The surface covered by the binder took in a helix, neighboring strands and several loops, and mixed hydrophobic side chains with charged ones, mostly acidic. It belonged to a DUF6894 domain-containing protein from Methylorubrum, and the binder was a nanobody (VHH). All structures and binding outcomes described here were computed, not measured.

Target sequence: MPRYFFDVEDGDRTVDEVGMELEGPRAAAVEAMKTLLEIGRFEVVIKDERRLTGVVRDESGKSVYRTEMAIEADWIINDGQARVPA

Starting nanobody: QVQLQESGGGTVQPGGSLKLSCSAAPESISEIASMGWFRQAPGQEREFVAGIFWFGGYTYYADSVKGRFTISRDNAMNAVYLQMNSVKAEDTAVYYCAAILKSDQSLFYGEFGYWGQGTQVTVSS

Structure prediction before any mutation:
Amino acid sequence: MPRYFFDVEDGDRTVDEVGMELEGPRAAAVEAMKTLLEIGRFEVVIKDERRLTGVVRDESGKSVYRTEMAIEADWIINDGQARVPA
Amino acid sequence: QVQLQESGGGTVQPGGSLKLSCSAAPESISEIASMGWFRQAPGQEREFVAGIFWFGGYTYYADSVKGRFTISRDNAMNAVYLQMNSVKAEDTAVYYCAAILKSDQSLFYGEFGYWGQGTQVTVSS
Repeated sequence: MPRYFFDVEDGDRTVDEVGMELEGPRAAAVEAMKTLLEIGRFEVVIKDERRLTGVVRDESGKSVYRTEMAIEADWIINDGQARVPA
Repeated sequence: QVQLQESGGGTVQPGGSLKLSCSAAPESISEIASMGWFRQAPGQEREFVAGIFWFGGYTYYADSVKGRFTISRDNAMNAVYLQMNSVKAEDTAVYYCAAILKSDQSLFYGEFGYWGQGTQVTVSS
């Protein structure tokens, strides 16, 4: 069964040295997307702005899939008044 | 079903180190999406400590342990470790291993659905 590696970047890079046996490149892409979404869900609780990039590599070290998510949030301030909600 | 077993708890001096282990049954390993550690001190609510995602090995930590604790997994992906360094009295708690399965969509929103029995860590001089 082929082995795939998933590197994640969130300002710092996490290089996958272990990998996972998956049935093929489509299975690896699905697993990568699910993983990145779960990372983003945990990171949103901690931070209000996030960009996460993931890259799947095959056993030869070749990048075969890329996925990215970004979340942007801001307060909406009424015209003529500038205050953070209490 | 996932069965999780913690080990490695004990007494350690402030500033010392301790390594916790959590193992999953071999037949359930391919089903795991993420594992993590939580802790509960007497009179406190259970709090998150550290987590690791199976695909890619991305790790994440509570601010209170960042830089002192390291979560890791073995190459066979059947065990997760929590290396506790520079321990403090505030680290005294029961430590629980927890898991999220790939197929468990009811836990997609951040709830760990499978828990071990817990292992006691006591930091005392």

Residues are numbered sequentially along each chain, not by an antibody scheme. Every substitution was in the binder, and each mutant was made from and compared with the reference, the leading design at that point.

The first mutant combined Tyr60 to Trp in CDR2 with Gly110 to Arg in CDR3. Tyr60 had rested against target Phe42, while Gly110 had only grazed target Arg41 and Phe42. The mutant was a better predicted binder and became the reference. Trp60 kept the Phe42 contact and added target Glu43. Arg110 formed salt bridges with target Glu31 and Glu38 and backbone hydrogen bonds with Glu38 and Arg41, though it lay near the like-charged Lys34. Binder Phe55 also reached target Val56. A long cation plausibly suited the acidic helix, but the credit could not be divided between the substitutions.

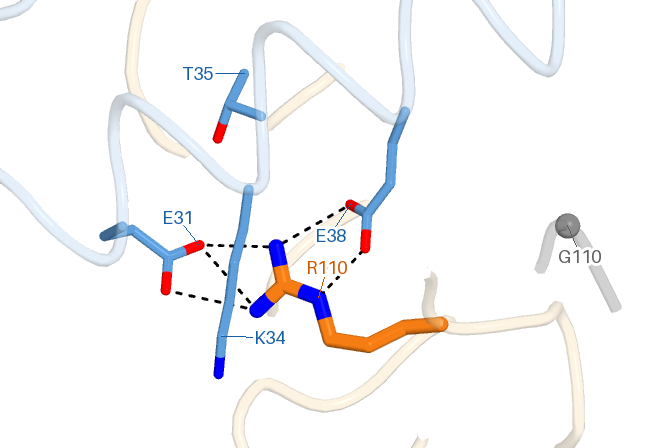
Gly110 to Arg near target Glu31, Lys34 and Glu38, with the old binder laid onto the new pose, the old residue in gray, the new in orange and target residues in blue. These views use one predicted model apiece and draw its polar contacts as dashes; only those that persist from model to model count as bonds in the text.

Phe55 to Tyr added a hydroxyl to a CDR2 ring nestled among target Tyr4, Phe5, Phe6, Met20, Leu22, Ala28, Glu31, Ala32 and Val56. The predicted effect was strongly negative. Tyrosine kept most of these neighbors but lost Ala28 and Val56, and binder Lys102 lost touch with target Glu31. This largely hydrophobic pocket probably had neither room nor a hydrogen-bonding partner for the hydroxyl.

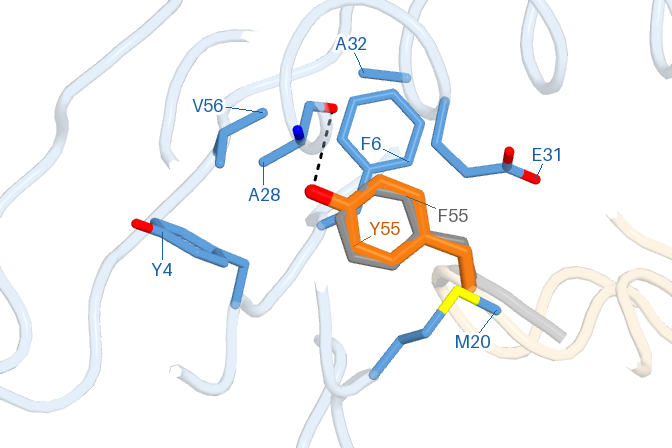
Phe55 to Tyr among target Tyr4, Phe6, Met20, Ala28, Ala32 and Val56.

Phe53 to Leu in CDR2 was paired with Lys102 to Pro in CDR3. Phe53 had lain along the target helix at Thr35, Glu38, Ile39 and Phe42, and Lys102 against target Met20 and Glu31. This mutant came out far behind in the prediction, and could not be placed reliably on the target. Leucine may have covered too little of the helix, or proline may have distorted CDR3.

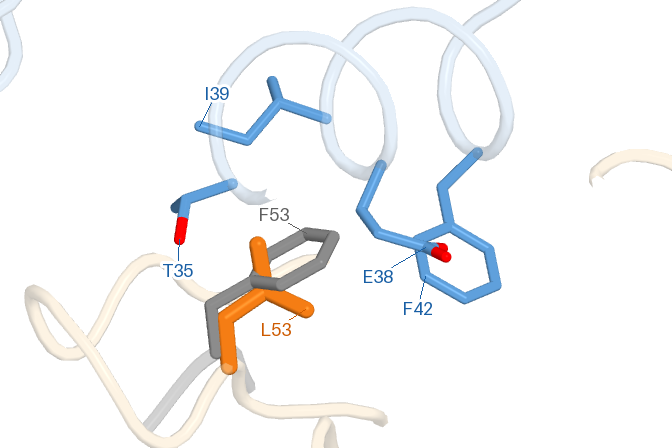
Phe53 to Leu beside target Thr35, Glu38, Ile39 and Phe42.

Trp54 to Phe reduced the size of a CDR2 ring that leaned on target Met20. The substitution was predicted to boost binding, and this mutant became the reference. Phe54 only brushed target Gly19 and Met20, and binder Arg110 lost its backbone hydrogen bond to target Glu38. The contacts did not explain the gain.

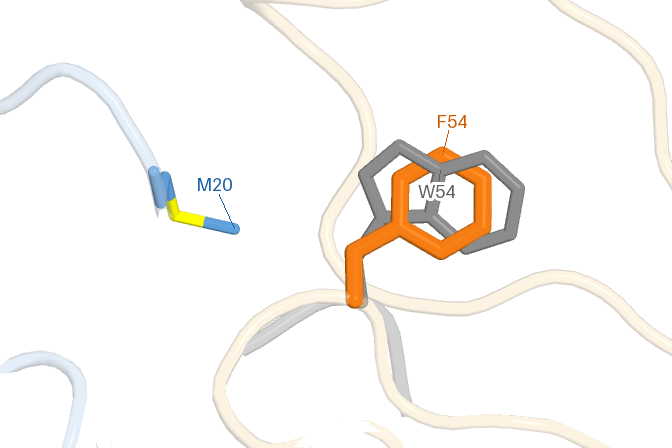
Trp54 to Phe next to target Met20.

In CDR1, Ile32 to Phe replaced a residue in marginal contact with target Met20. Predicted binding was essentially unchanged, and the reference kept Ile32. The phenylalanine was just as peripheral, which likely explained the indifference. Binder Arg110 regained its backbone hydrogen bond to target Glu38, without evident benefit.

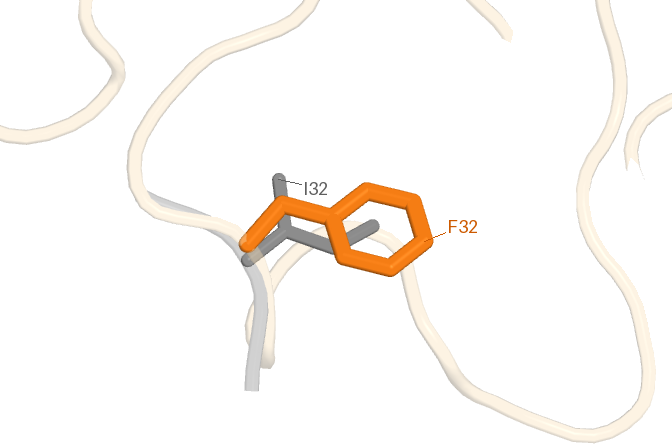
Ile32 to Phe, with no target residue near enough to be drawn.

The next mutant carried Gly56 to Asn in CDR2 and Tyr109 to Glu in CDR3. The backbone of Gly56 had hydrogen-bonded to target Asp16, and Tyr109 had lain against target Arg41 and hydrogen-bonded to it. The result was a much poorer predicted binder, with no dependable model of the complex. A side chain at 56 may have crowded a close backbone approach, and glutamate removed the ring beside Arg41, but their effects could not be separated.

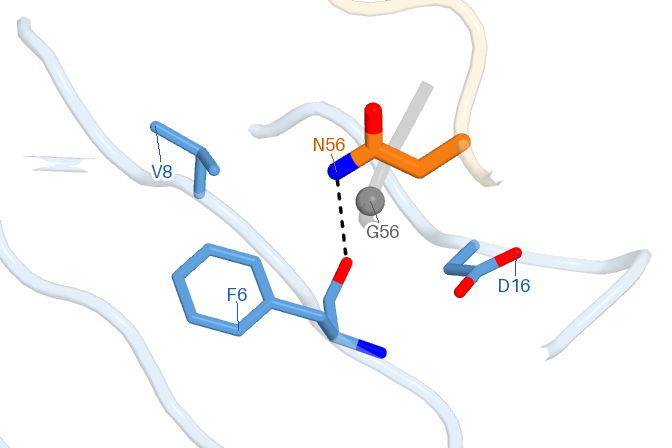
Gly56 to Asn near target Phe6, Val8 and Asp16.

Arg110 to Tyr exchanged the side chain that bridged target Glu31 and Glu38 and ran alongside Lys34. It was predicted to diminish binding sharply. Tyr110 touched Glu38 and kept the backbone hydrogen bond to target Arg41, but the salt bridges were gone. A bulky neutral ring seemed a poor match for a site flanked by carboxylates.

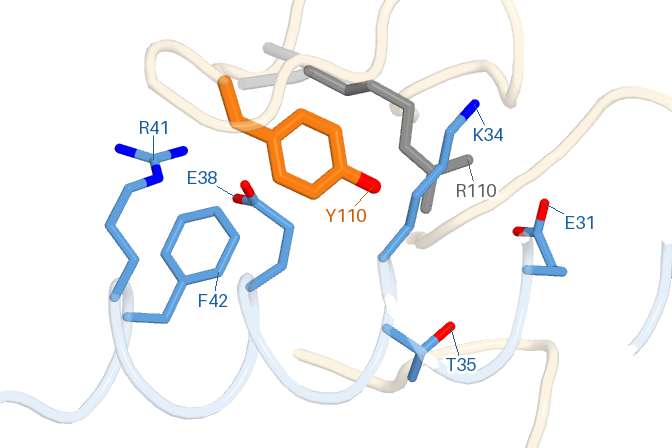
Arg110 to Tyr near target Glu31, Lys34, Glu38 and Arg41.

Tyr58 to Ile in CDR2 was combined with Tyr109 to Glu. Tyr58 had contacted target Val8, Ile39 and Glu43 and hydrogen-bonded to Asp10 and Glu43, while Tyr109 had engaged target Arg41. In the prediction, the pair fell far behind the reference. Ile58 touched target Val8, Thr14 and Ile39 without hydrogen bonding, and Glu109 scarcely reached Arg41 despite its opposite charge. The binder shifted, bringing its framework Phe38 and Phe48 against target Phe42, while its Gly56 lost target Asp16. Losing hydrogen bonds at both edited sites may have unsettled the pose.

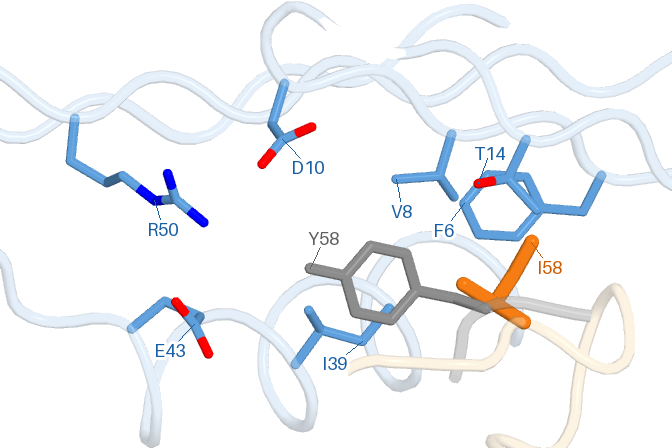
Tyr58 to Ile among target Val8, Asp10, Thr14, Ile39 and Glu43.

Phe55 to Arg placed a charge on the residue that filled the pocket around target Phe6, Met20, Leu22 and Ala32. The predicted effect was severely negative, and no trustworthy binding arrangement emerged. Although target Glu31 bordered the pocket, burying a guanidinium group among nonpolar residues was probably too costly.

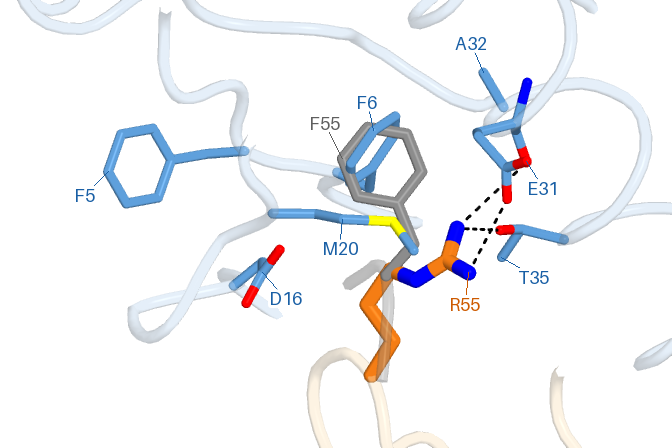
Phe55 to Arg near target Phe6, Met20, Glu31 and Ala32.

Lys102 to Gln and Arg110 to Thr together removed positive charge from CDR3. The lysine had contacted target Met20 and Glu31, and the arginine had paired with target Glu31 and Glu38. This mutant was a poorer predicted binder. Both new side chains made only glancing contacts, and binder Tyr109 no longer lay against target Arg41. Binder Gln105 gained hydrogen bonds to the two glutamates, but these neutral interactions apparently did not make up for the losses.

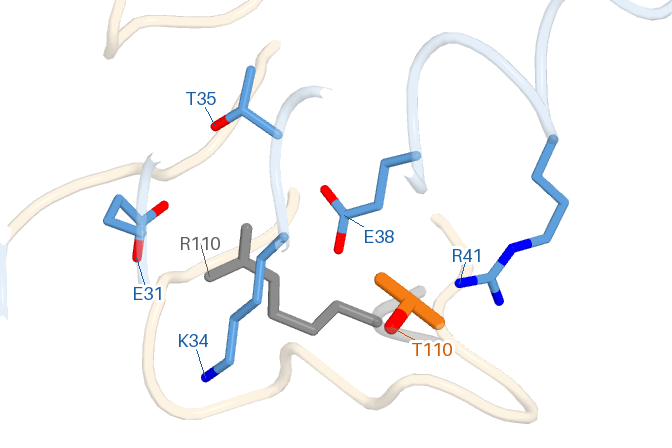
Arg110 to Thr near target Glu31, Lys34, Glu38 and Arg41.

Gly56 to Pro altered the residue whose backbone hydrogen-bonded to target Asp16. Predicted binding diminished greatly. Proline touched target Phe6, Val8, Thr14 and Asp16, but the hydrogen bond vanished and binder Phe55 lost target Val56. Proline has no amide hydrogen to donate and restricts the backbone, so it probably disturbed the fit of the loop despite its added contacts.

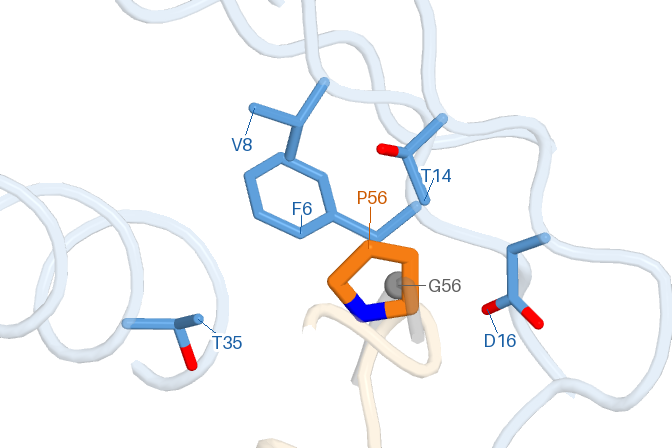
Gly56 to Pro beside target Phe6, Val8, Thr14 and Asp16.

Arg110 to Ser shortened the side chain that spanned target Glu31, Lys34 and Glu38. The mutant came out behind in the prediction. Ser110 hydrogen-bonded to Glu38, as did binder Gln105, but no salt bridge remained at 110, and binder Lys102 lost target Glu31. This single substitution supported the inference that arginine's charge and reach mattered. Serine cost less than tyrosine had, perhaps because its small size left room for Gln105.

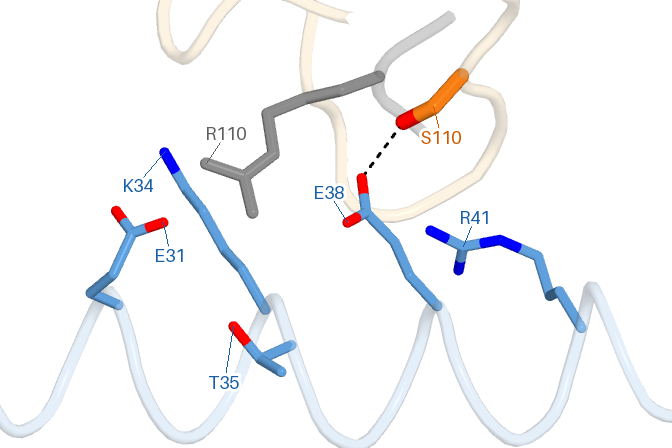
Arg110 to Ser near target Glu31, Lys34 and Glu38.

Tyr58 to Ile was then made alone, replacing the ring that lay on target Val8 and Ile39 and hydrogen-bonded to Asp10 and Glu43. It gave a far poorer predicted binder. Isoleucine again made no hydrogen bonds, and the pose again shifted, separating binder Phe53, Gly56 and Trp60 from target Thr35, Asp16 and Phe42, respectively. This substitution was thus sufficient for a large loss without Glu109, suggesting that the polar aromatic side chain helped hold CDR2 in register.

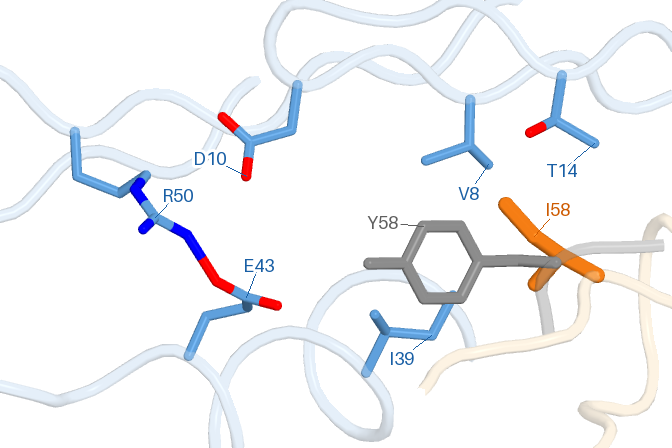
Tyr58 to Ile with target Val8, Asp10, Thr14, Ile39 and Glu43.

Phe53 to Ile and Gly57 to Ser both fell in CDR2. Phe53 had covered target Thr35, Glu38, Ile39 and Phe42, whereas Gly57 had just skimmed target Thr14. Their joint predicted effect was strongly negative. Ile53 retained only Thr35 and Ile39, and Ser57 lightly touched target Thr14 and Asp16. Binder Ile100 also lost target Phe42. Thinner coverage of the helix was a plausible cause, though the serine could have contributed.

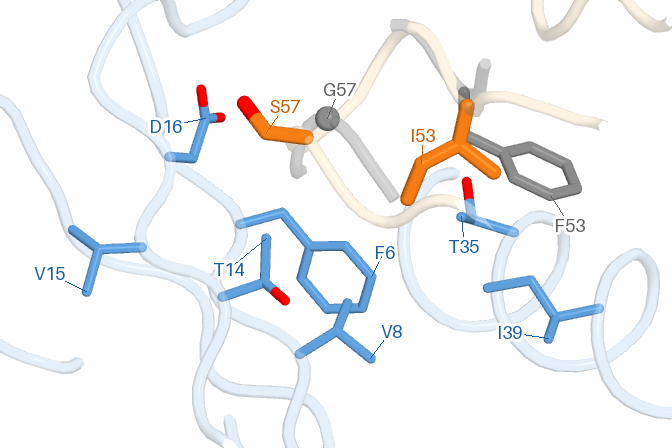
Phe53 to Ile and Gly57 to Ser near target Thr14, Asp16, Thr35 and Ile39.

Phe55 to Pro was joined with Phe112 to Trp in CDR3. Phe55 had occupied the target's hydrophobic pocket, and Phe112 had rested on target Phe42. Together they were predicted to diminish binding steeply. Pro55 reached only target Phe6, Gly19 and Met20. Trp112 kept Phe42 and hydrogen-bonded to target Glu38, but the binder moved, and its Phe53 left target Glu38, Ile39 and Phe42. Given the other results at 55, the vacated pocket was the likelier cause, although Trp112 was not tested alone.

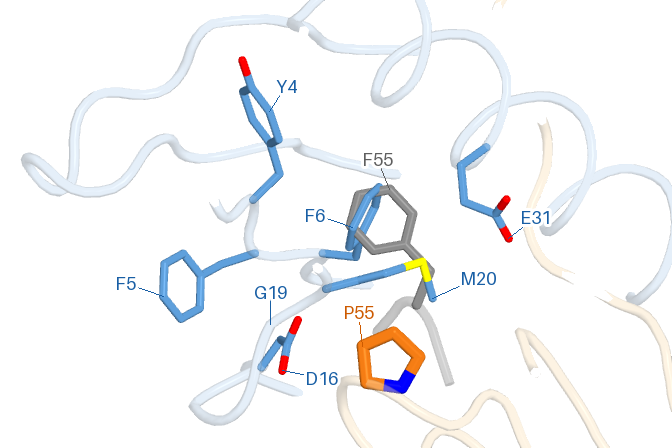
Phe55 to Pro near target Tyr4, Phe6, Gly19 and Met20.

Tyr58 to Trp enlarged the ring that met target Val8 and Ile39 and hydrogen-bonded to Asp10 and Glu43. The predicted effect was about neutral, and the reference retained tyrosine. Trp58 contacted all of these residues and preserved the hydrogen bond to Glu43, though not the one to Asp10. Set beside isoleucine, it suggested that an aromatic ring with a hydrogen-bond donor met the needs of this site.

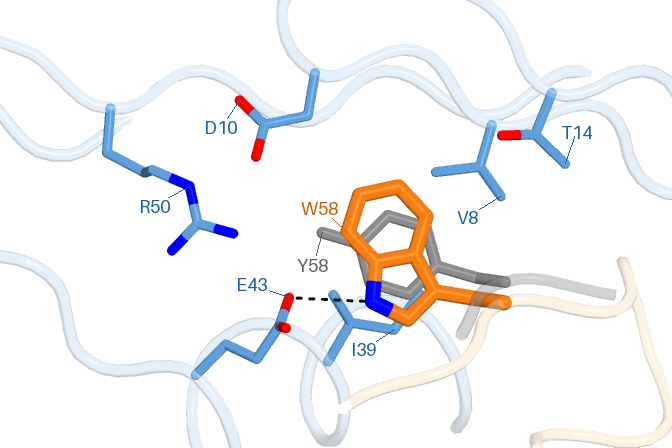
Tyr58 to Trp among target Val8, Asp10, Ile39 and Glu43.

Ile100 to Ala and Tyr109 to Asp changed CDR3 residues that had lain against target Phe42 and Arg41, respectively. The prediction put this mutant far behind. Ala100 made no consistent contact, and Asp109 only grazed target Glu38 and Arg41, without the tyrosine's hydrogen bond. Both side chains were probably too short, and Glu38 may have repelled the aspartate, but neither substitution could be blamed individually.

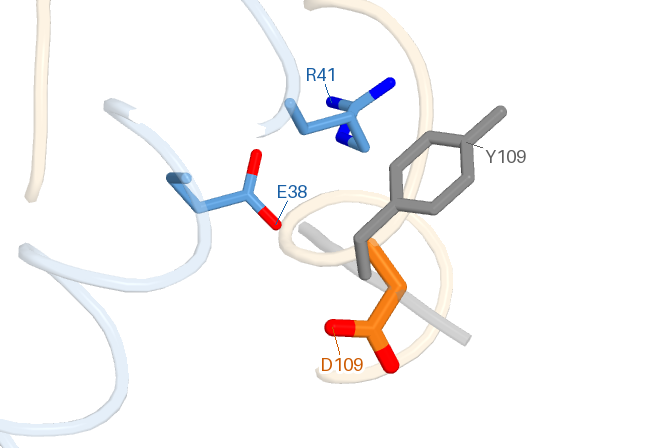
Tyr109 to Asp near target Glu38 and Arg41.

The best design overall carried Trp54 to Phe, Tyr60 to Trp and Gly110 to Arg. It was a far better predicted binder than the starting nanobody, and its interface was modelled with confidence.

Final nanobody: QVQLQESGGGTVQPGGSLKLSCSAAPESISEIASMGWFRQAPGQEREFVAGIFFFGGYTWYADSVKGRFTISRDNAMNAVYLQMNSVKAEDTAVYYCAAILKSDQSLFYREFGYWGQGTQVTVSS

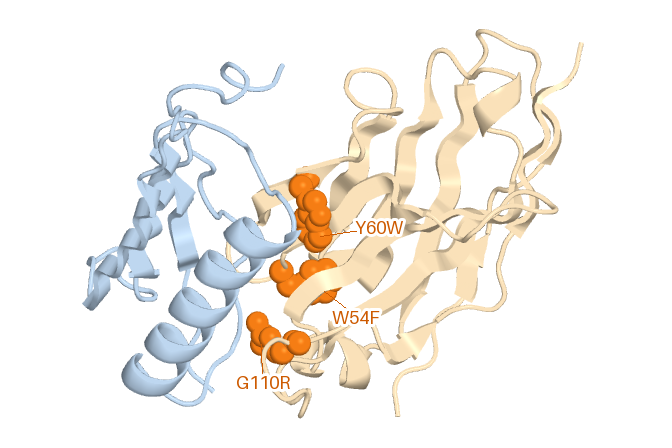
The whole final complex, with the target in pale blue, the binder in pale orange and the side chains that differ from the start as orange spheres.

The predictions favored a binder anchored through CDR2. Phenylalanine at 55 suited the target's hydrophobic pocket around Phe6, Met20 and Leu22, where even an added hydroxyl was costly. Glycine at 56 allowed a backbone hydrogen bond to target Asp16, and position 58 called for a ring able to hydrogen-bond to target Glu43, either tyrosine or tryptophan. At 54, phenylalanine was preferred to tryptophan. In CDR3, the predictions favored arginine at 110, between target Glu31 and Glu38.

The preferred model also gathered binder Phe53, Trp60, Ile100 and Phe112 around target Phe42, set binder Tyr109 against target Arg41, and paired framework Arg73 with target Asp16, although none of these was varied alone. The choices to avoid, by prediction, were polar or charged groups at 55, proline at 56, isoleucine at 58 and neutral side chains at 110. With less certainty, because they appeared only in combinations, the same applied to smaller aliphatic residues at 53 and acidic ones at 109.